# A helical minibinder against a bacterial phosphoribosylglycinamide formyltransferase

Our target is a bacterial phosphoribosylglycinamide formyltransferase, or possibly one domain of it: MDPLEPLRAICLALPEVEERLSHGEPAWFVRGRRTFVMYADHHHDDRVACWCAAPPGAQGEMVAAEPDRFFRPPYVGHRGWLGVYLDVPVDWAEVRAVVREAYRTVAPKSLVARLEG

We begin with this minibinder of 70 residues: SDAQLYLFIVAMLFRILARKYARSPEARRRLERVIDEFEELGSKITDEAEARELAERYFKKLERVLEENR

The two are predicted to dock like this:
């Protein structure tokens, strides 16, 4: 089962999101300015994952609670981004919530208001 | 807003609780419906006191579902 398609659909459902390659991997940008989700299959092992922007504290809480499902990604993990494994059974409602919050973290307030209205 | 951030973290913890403690797929689905309702109601809250009250109310709802579906 290819998790890229459900992830892509979730990301592209958000306002003014564009998909582009970033260092050879699919990534999603708000108005072509900032990435908020990156698809990744290159980390310490052969895992398939996405890396999502996240609010302060979320990475620590989620990784502590479920380390088999969440992790600190390389490169952006020091900024609090949340890694989500996609090569295990995926709770897509949960992934949608994580992606939506990543969007809130990087998007202009006017776009965030459209999401909440 | 700080209320929206708080509610997001609470919702994620509720989902972890559902994954960890639901004893059956049916119980899991009931918990998930409660969590979805929580997220929908919380999406429009900007006041921190309202957010805390909603979180407390829904934590009790989740506890009730877990008790009923042991």
């Amino acid at each position: 089962m290819d998790p890229l398609e459900p992830l892509r659909a979730i990301c592209l459902a958000l306002p003014e999101v564009e998909e582009r390659l970033s260092h050879g991997e699919p990534a999603w940008f708000v108005r072509g300015r900032r990435t908020f989700v990156m698809y990744a299959d290159h980390h310490h092992d052969d895992r398939v994952a996405c890396w999502c922007a996240a609010p302060p504290g979320a990475q620590g809480e989620m990784v502590a609670a479920e380390p088999d499902r969440f992790f600190r990604p390389p490169y952006v993990g020091h900024r609090g981004w949340l890694g989500v494994y996609l090569d295990v059974p995926v709770d897509w409602a949960e992934v949608r919530a994580v992606v939506r919050e990543a969007y809130r973290t990087v998007a202009p307030k006017s776009l965030v208001a459209r999401l909440e209205g | 807003s700080d209320a929206q951030l708080y509610l997001f973290i609470v919702a994620m913890l509720f989902r972890i609780l559902a994954r960890k403690y639901a004893r059956s797929p049916e119980a899991r689905r009931r918990l998930e419906r409660v969590i979805d309702e929580f997220e929908e109601l919380g999406s429009k809250i900007t006041d921190e006191a309202e957010a805390r009250e909603l979180a407390e109310r829904y934590f009790k709802k989740l506890e009730r579902v877990l008790e009923e579906n042991r």

The site lies mostly on two stretches of the target. One runs from Pro55 to Phe70, with a short helix between loops. The other runs from Asp91 along a helix to Arg104, and Glu116 contributes from farther down the chain. Nonpolar residues such as Ala58, Met62, Phe70 and Val98 sit among charged ones, many of them acidic.

Every structure here is computed, and every verdict rests on a predicted score for the interface, with no affinity measured. At each step we make one or more substitutions in the baseline, the best design so far, and compare the result with it.

## The first helix and the nonpolar surface

Our first step combines glycine in place of Leu5 with leucine in place of Ala11, both in the binder's first helix. The starting design has no reliable placement on the target, so we cannot say what either old residue touches. The variant ranks far higher and becomes the baseline, with both substitutions carried forward.

The new residues make little contact themselves: Gly5 grazes the target's Pro55 and Glu101, and Leu11 grazes its Ala97. Perhaps removing bulk at position 5 lets the helix come closer, or leucine steadies the binder's fold. The contacts do not settle this, and neither substitution can take the credit alone.

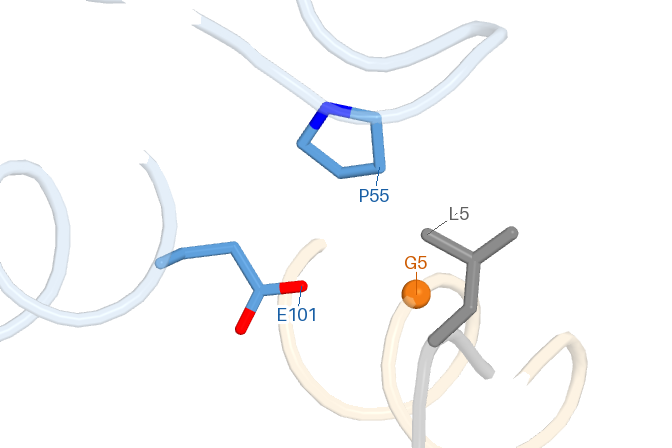
Glycine in place of Leu5, near the target's Pro55 and Glu101, with the old side chain in gray, the new residue in orange and target residues in blue. Throughout, dashed lines are the polar contacts of just the one model drawn; the description keeps to bonds found in a majority of the models.

Now we try threonine in place of Ile9, which rests against the target's Gly57, Ala58 and Glu61. This design scores below the baseline. Thr9 keeps only the contact with Glu61, and the loss spreads: the binder's Met12 leaves the target's Phe70 and Val98, and its Leu13 leaves Met62. Threonine is branched like isoleucine but smaller and polar, so it probably supports this part of the helix less well.

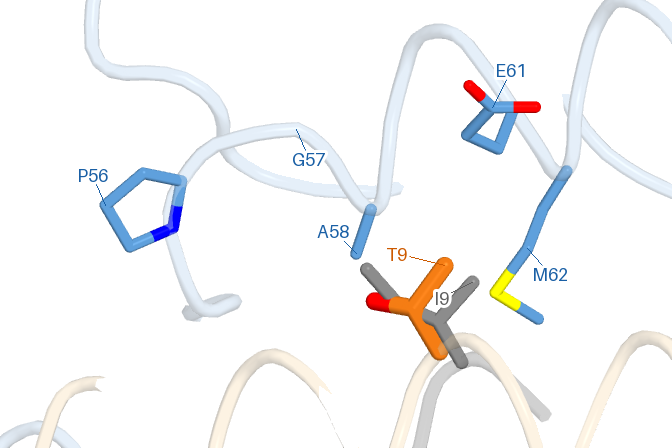
Threonine in place of Ile9, with the target's Gly57, Ala58, Glu61 and Met62.

One turn along, we put proline in place of Leu13, a side chain that lies against the target's Met62. The result is far inferior by the score, and no dependable pose remains. Proline has no backbone amide hydrogen to offer a helix, and its ring crowds the preceding turn. It likely distorts the binding helix as well as removing the leucine contact.

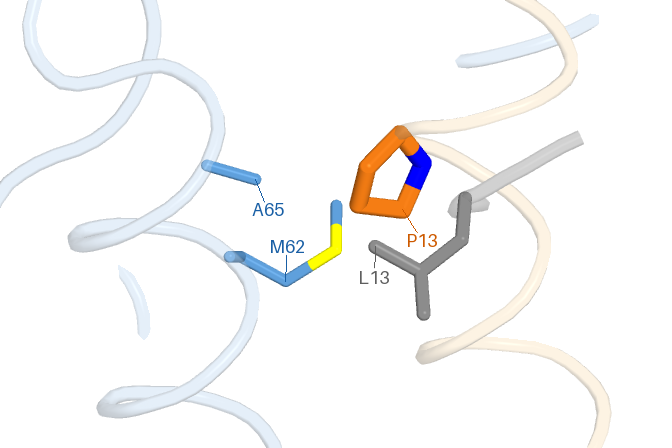
Proline in place of Leu13, beside the target's Met62 and Ala65.

At the binder's amino terminus comes methionine in place of Ser1, a loop residue with no consistent target contact. The score is essentially unchanged, and we keep the baseline. Met1 just brushes the target's Pro56. A flexible side chain on the end of a chain probably buries too little surface to matter.

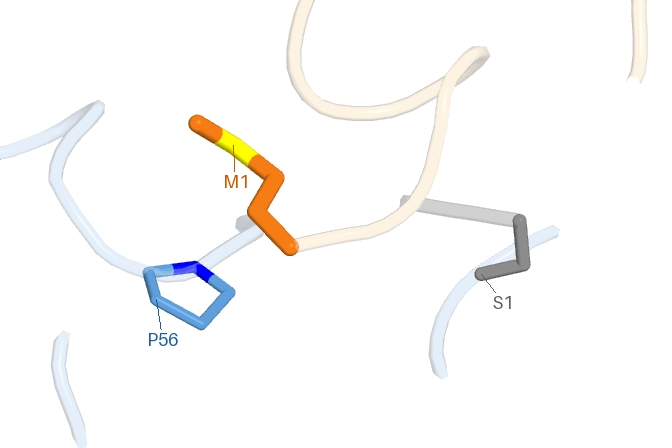
Methionine in place of Ser1, near the target's Pro56, with the old binder laid onto the new pose.

## Along the length of the binding face

The next step pairs tryptophan in place of Leu13 with valine in place of Arg19. Leu13, as we saw, meets the target's Met62. Arg19 forms salt bridges with the target's Glu66, Asp91 and Glu94, and also lies against its Arg69 despite their shared positive charge.

The pair ranks far lower, and the binder can no longer be placed with confidence. Valine cannot reach or neutralize the acidic cluster, while tryptophan may be too bulky beside Met62. Either could be responsible, and this variant cannot separate them.

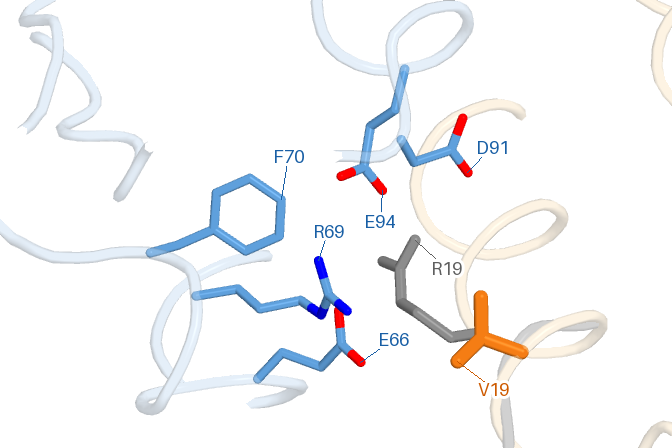
Valine in place of Arg19, with the target's Glu66, Arg69, Asp91 and Glu94 and the variant laid onto the earlier design's pose.

What about leucine in place of Phe8? The binder's ring sits among the target's Pro55, Ala58, Ala97, Val98 and Glu101, spanning both stretches of the site. The leucine variant scores far below the baseline and has no settled pose. Both side chains are hydrophobic, so that property alone is apparently insufficient. The broad, flat ring probably fills a space that leucine leaves partly empty.

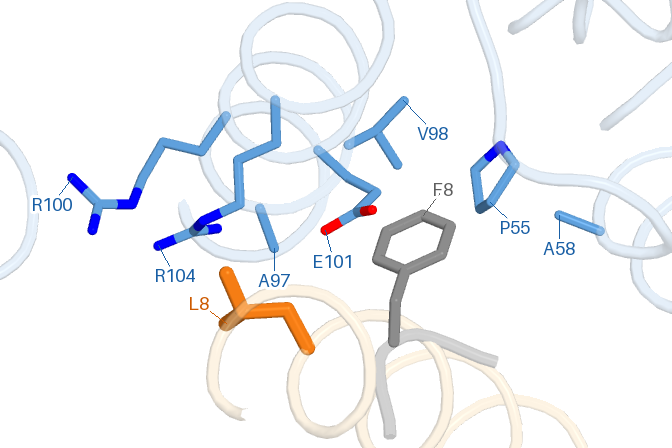
Leucine in place of Phe8, among the target's Pro55, Ala58, Ala97, Val98 and Glu101.

We return to position 5, with glutamine in place of Gly5, which only skims the target's Pro55 and Glu101. By the score, this design is inferior. Gln5 does settle against Pro55, and the binder's Ile16 picks up the target's Met62. However, the binder's Phe8 loses Ala58, and its Ile9 loses Gly57 and Glu61. A side chain here seems to prop the helix away from the target, so a new local contact comes at its neighbors' expense.

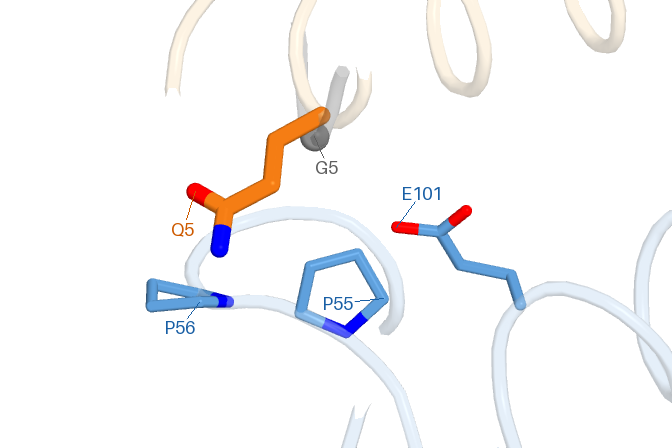
Glutamine in place of Gly5, beside the target's Pro55, Pro56 and Glu101.

Farther down the helix, we combine valine in place of Ile16 with tyrosine in place of Arg19. Ile16 leans on the target's Glu66, one of the acids that Arg19 pairs with. This variant ranks far lower, with no trustworthy pose. Valine shortens one side chain and tyrosine removes the charge from the other, so both may loosen the hold around Glu66. We cannot divide the effect between them.

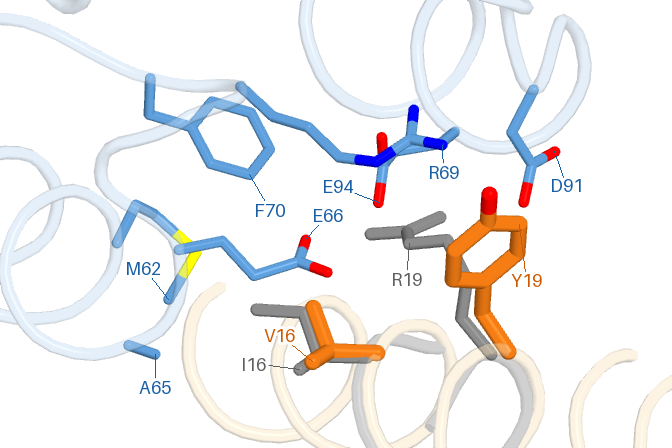
Tyrosine in place of Arg19 and valine in place of Ile16, near the target's Met62, Glu66, Asp91 and Glu94, with the variant laid onto the earlier design's pose.

Next is alanine in place of Ile9, the residue that covers the target's Gly57, Ala58 and Glu61. The design is far inferior by the score, and its placement becomes uncertain. Alanine suits a helix well, so missing side-chain volume is the likelier cause. That fits the milder loss with threonine, which keeps more of isoleucine's bulk.

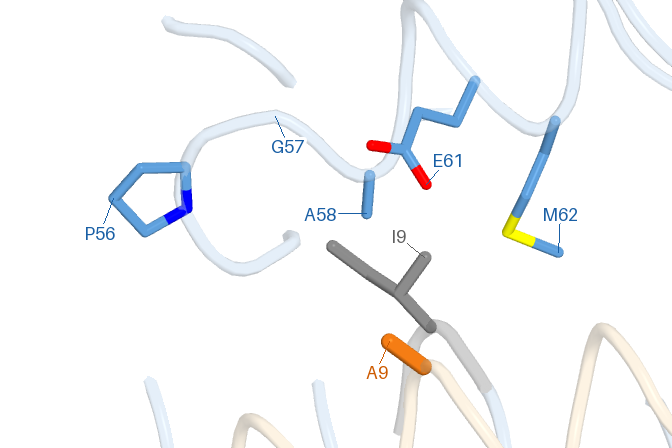
Alanine in place of Ile9, facing the target's Gly57, Ala58, Glu61 and Met62.

We then take asparagine in place of Gln4 together with tyrosine in place of Arg19. Gln4 lies against the target's Arg104, at the opposite end of the binding face from the salt bridges of Arg19. The combination scores far below the baseline, and the prediction finds no convincing pose. The recurrence of Tyr19 casts suspicion on the lost charge, though the shorter reach of asparagine could also contribute.

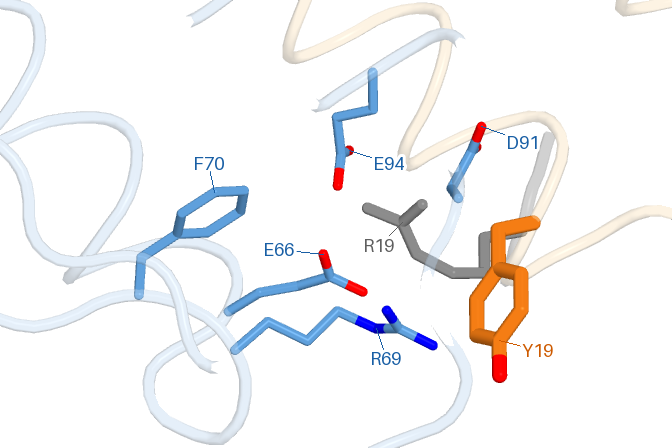
Tyrosine in place of Arg19, near the target's Glu66, Arg69, Asp91 and Glu94, with the variant laid onto the earlier design's pose.

Here is tryptophan in place of Ile9, again starting from its contacts with the target's Gly57, Ala58 and Glu61. It ranks far lower. The large ring reaches the target's Pro55, Ala58, Met62, Leu82 and Val98, but the whole binder shifts. Its Ile16 gains Met62 and Ala65, while its Phe8 gives up Pro55 and Ala58 and its Met12 gives up Phe70.

Tryptophan appears to claim space at the cost of the existing fit. Taken with threonine and alanine, this suggests that position 9 needs a nonpolar side chain close to isoleucine in size.

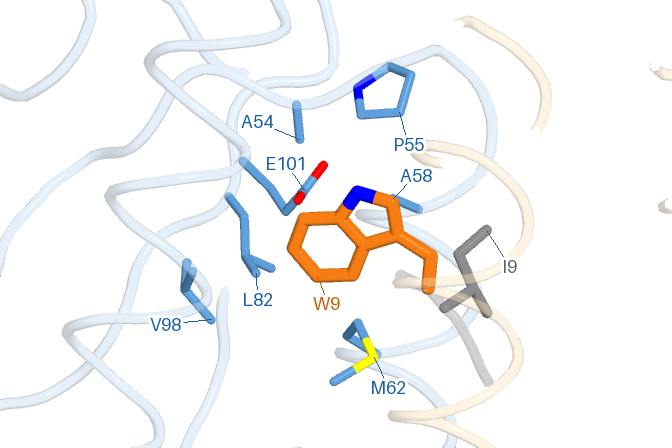
Tryptophan in place of Ile9, among the target's Pro55, Ala58, Met62, Leu82 and Val98.

Now consider alanine in place of Leu13, the binder residue resting on the target's Met62. This variant is inferior by the score. Ala13 makes no lasting contact with the target, and the binder's Ile9 loses Glu61. The penalty is smaller than with proline, which suggests that the leucine contact is useful and that proline does additional harm to the backbone.

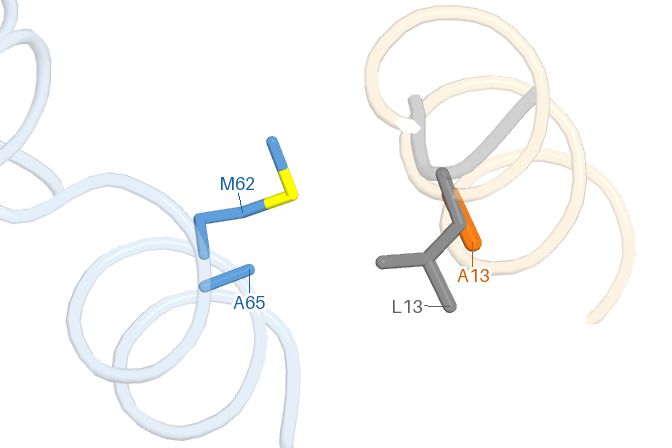
Alanine in place of Leu13, opposite the target's Met62 and Ala65.

## Around the target's charged residues

This step makes a single substitution, tryptophan in place of Arg19, the partner of the target's Glu66, Asp91 and Glu94. The design scores far below the baseline and lacks a reliable pose. This time we can assign the loss to position 19. Every variant that puts an uncharged residue here fares similarly, whether that residue is small or aromatic. The likely need is a long, positively charged side chain that can reach in among the acids.

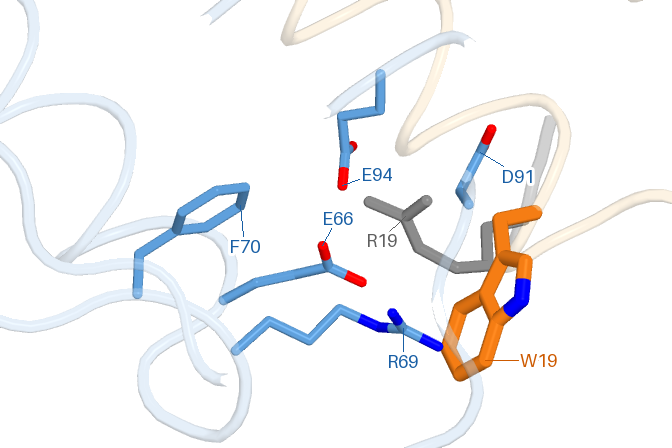
Tryptophan in place of Arg19, near the target's Glu66, Arg69, Asp91 and Glu94, with the variant laid onto the earlier design's pose.

One turn back, we try phenylalanine in place of Arg15, which lies against the target's Glu94 without forming a salt bridge. The variant ranks higher, and Phe15 joins the baseline. The ring keeps the contact with Glu94 and adds the target's Ala93, while the binder's Ile16 gains Met62.

Arg15 seems to serve mainly as a packing surface, and phenylalanine probably does that job better against alanine and the carbon portion of glutamate. An acid nearby does not always call for a positive charge.

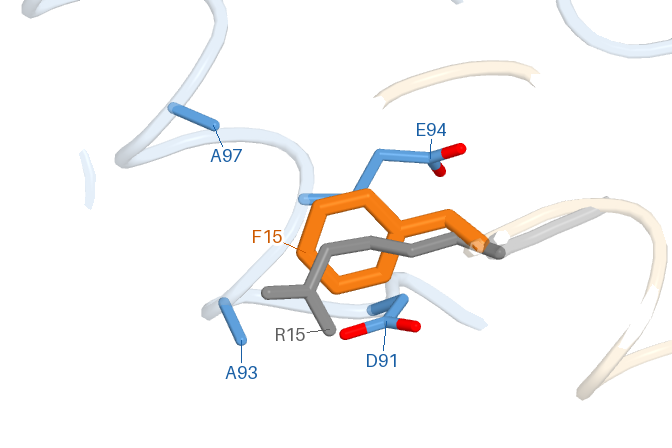
Phenylalanine in place of Arg15, beside the target's Asp91, Ala93, Glu94 and Ala97.

Near the start of the helix we put arginine in place of Gln4, which in the current baseline only grazes the target's Glu101 and Arg104. This design scores above the baseline and replaces it. Arg4 forms a salt bridge with Glu101, which plausibly outweighs its closeness to the positive Arg104.

There are adjustments elsewhere too. The binder's Phe15 gains the target's Ala97, its Arg19 now packs against Asp91, and its Glu32 comes near the like charge of Asp91. Meanwhile its Ile9 loses Gly57 and its Ile16 loses Met62.

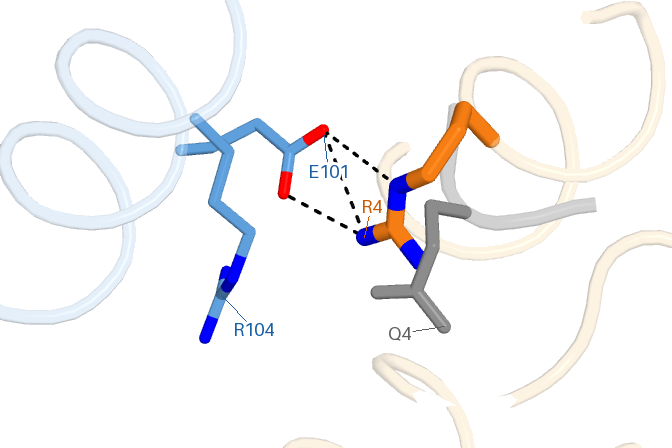
Arginine in place of Gln4, with the target's Glu101 and Arg104.

## The amino terminus and the second helix

We now combine methionine in place of Ser1 with alanine in place of Ser43. Ser1 has no regular partner on the target, while Ser43, in the binder's second helix, sits against the target's Glu116 and hydrogen-bonds to it. The pair ranks lower, so the baseline stands.

Met1 again brushes the target's Pro56, and Ala43 makes only glancing contact with its Arg104 and Glu116. Since Met1 alone made little difference in an earlier baseline, the lost hydroxyl is the likelier cause, although Ala43 is never tested by itself.

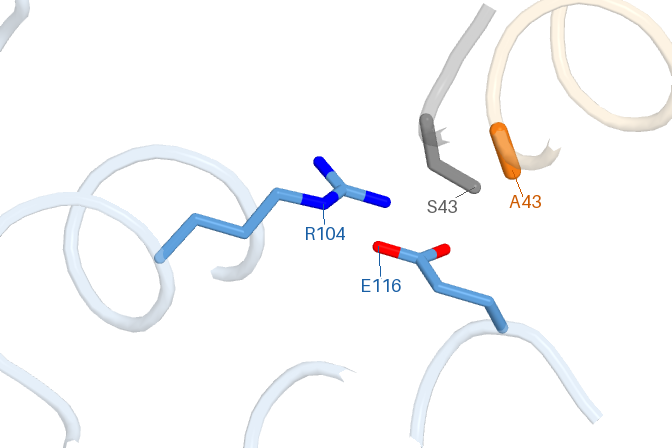
Alanine in place of Ser43, near the target's Arg104 and Glu116.

## The whole interface

The best design overall carries Arg4, Gly5, Leu11 and Phe15. It ranks far higher than the starting design, and its interface is predicted with confidence. Its sequence is: SDARGYLFIVLMLFFILARKYARSPEARRRLERVIDEFEELGSKITDEAEARELAERYFKKLERVLEENR

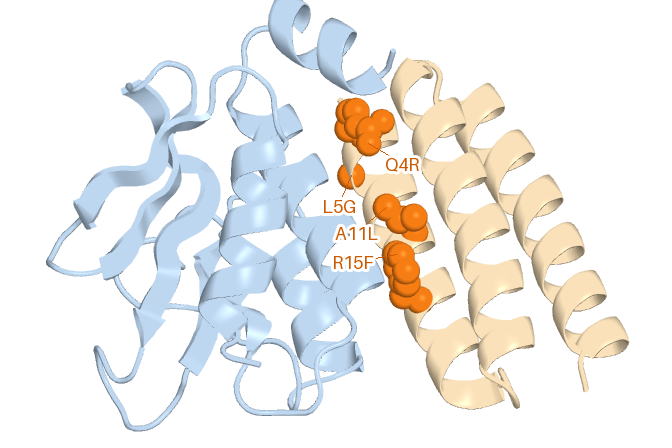
The complete final complex, with the target in pale blue, the binder in pale orange and the side chains that differ from the start as orange spheres.

So what does this target want? The predictions favor a helix with a closely fitted nonpolar face. Binder position 8 calls for an aromatic ring against the target's Pro55, Ala58, Val98 and Glu101, and position 9 for an isoleucine-sized side chain against Ala58 and Glu61. Phenylalanine at 15 covers the target's Ala93, Glu94 and Ala97, and leucine is preferred to alanine or proline at 13. The binder's Met12, never varied, lies centrally against the target's Met62, Phe70, Glu94 and Val98, with its Ile16 reaching Glu66. Glycine at 5 seems to leave room for this close approach.

At each end of that face, the predictions favor arginine: at 4 for the target's Glu101, and especially at 19 for its Glu66, Asp91 and Glu94. On the second helix, serine at 43 appears worth keeping for its hydrogen bond to the target's Glu116. The modelled salt bridges from the binder's Arg28 to the target's Asp91, and from its Glu39 to Arg100 and Arg104, remain untested.

The predictions argue against proline in the binding helix, a long side chain at 5, a smaller one at 8, a much smaller or larger one at 9, and loss of the positive charge at 19. They favor new contacts that leave the fit of the nonpolar face largely intact.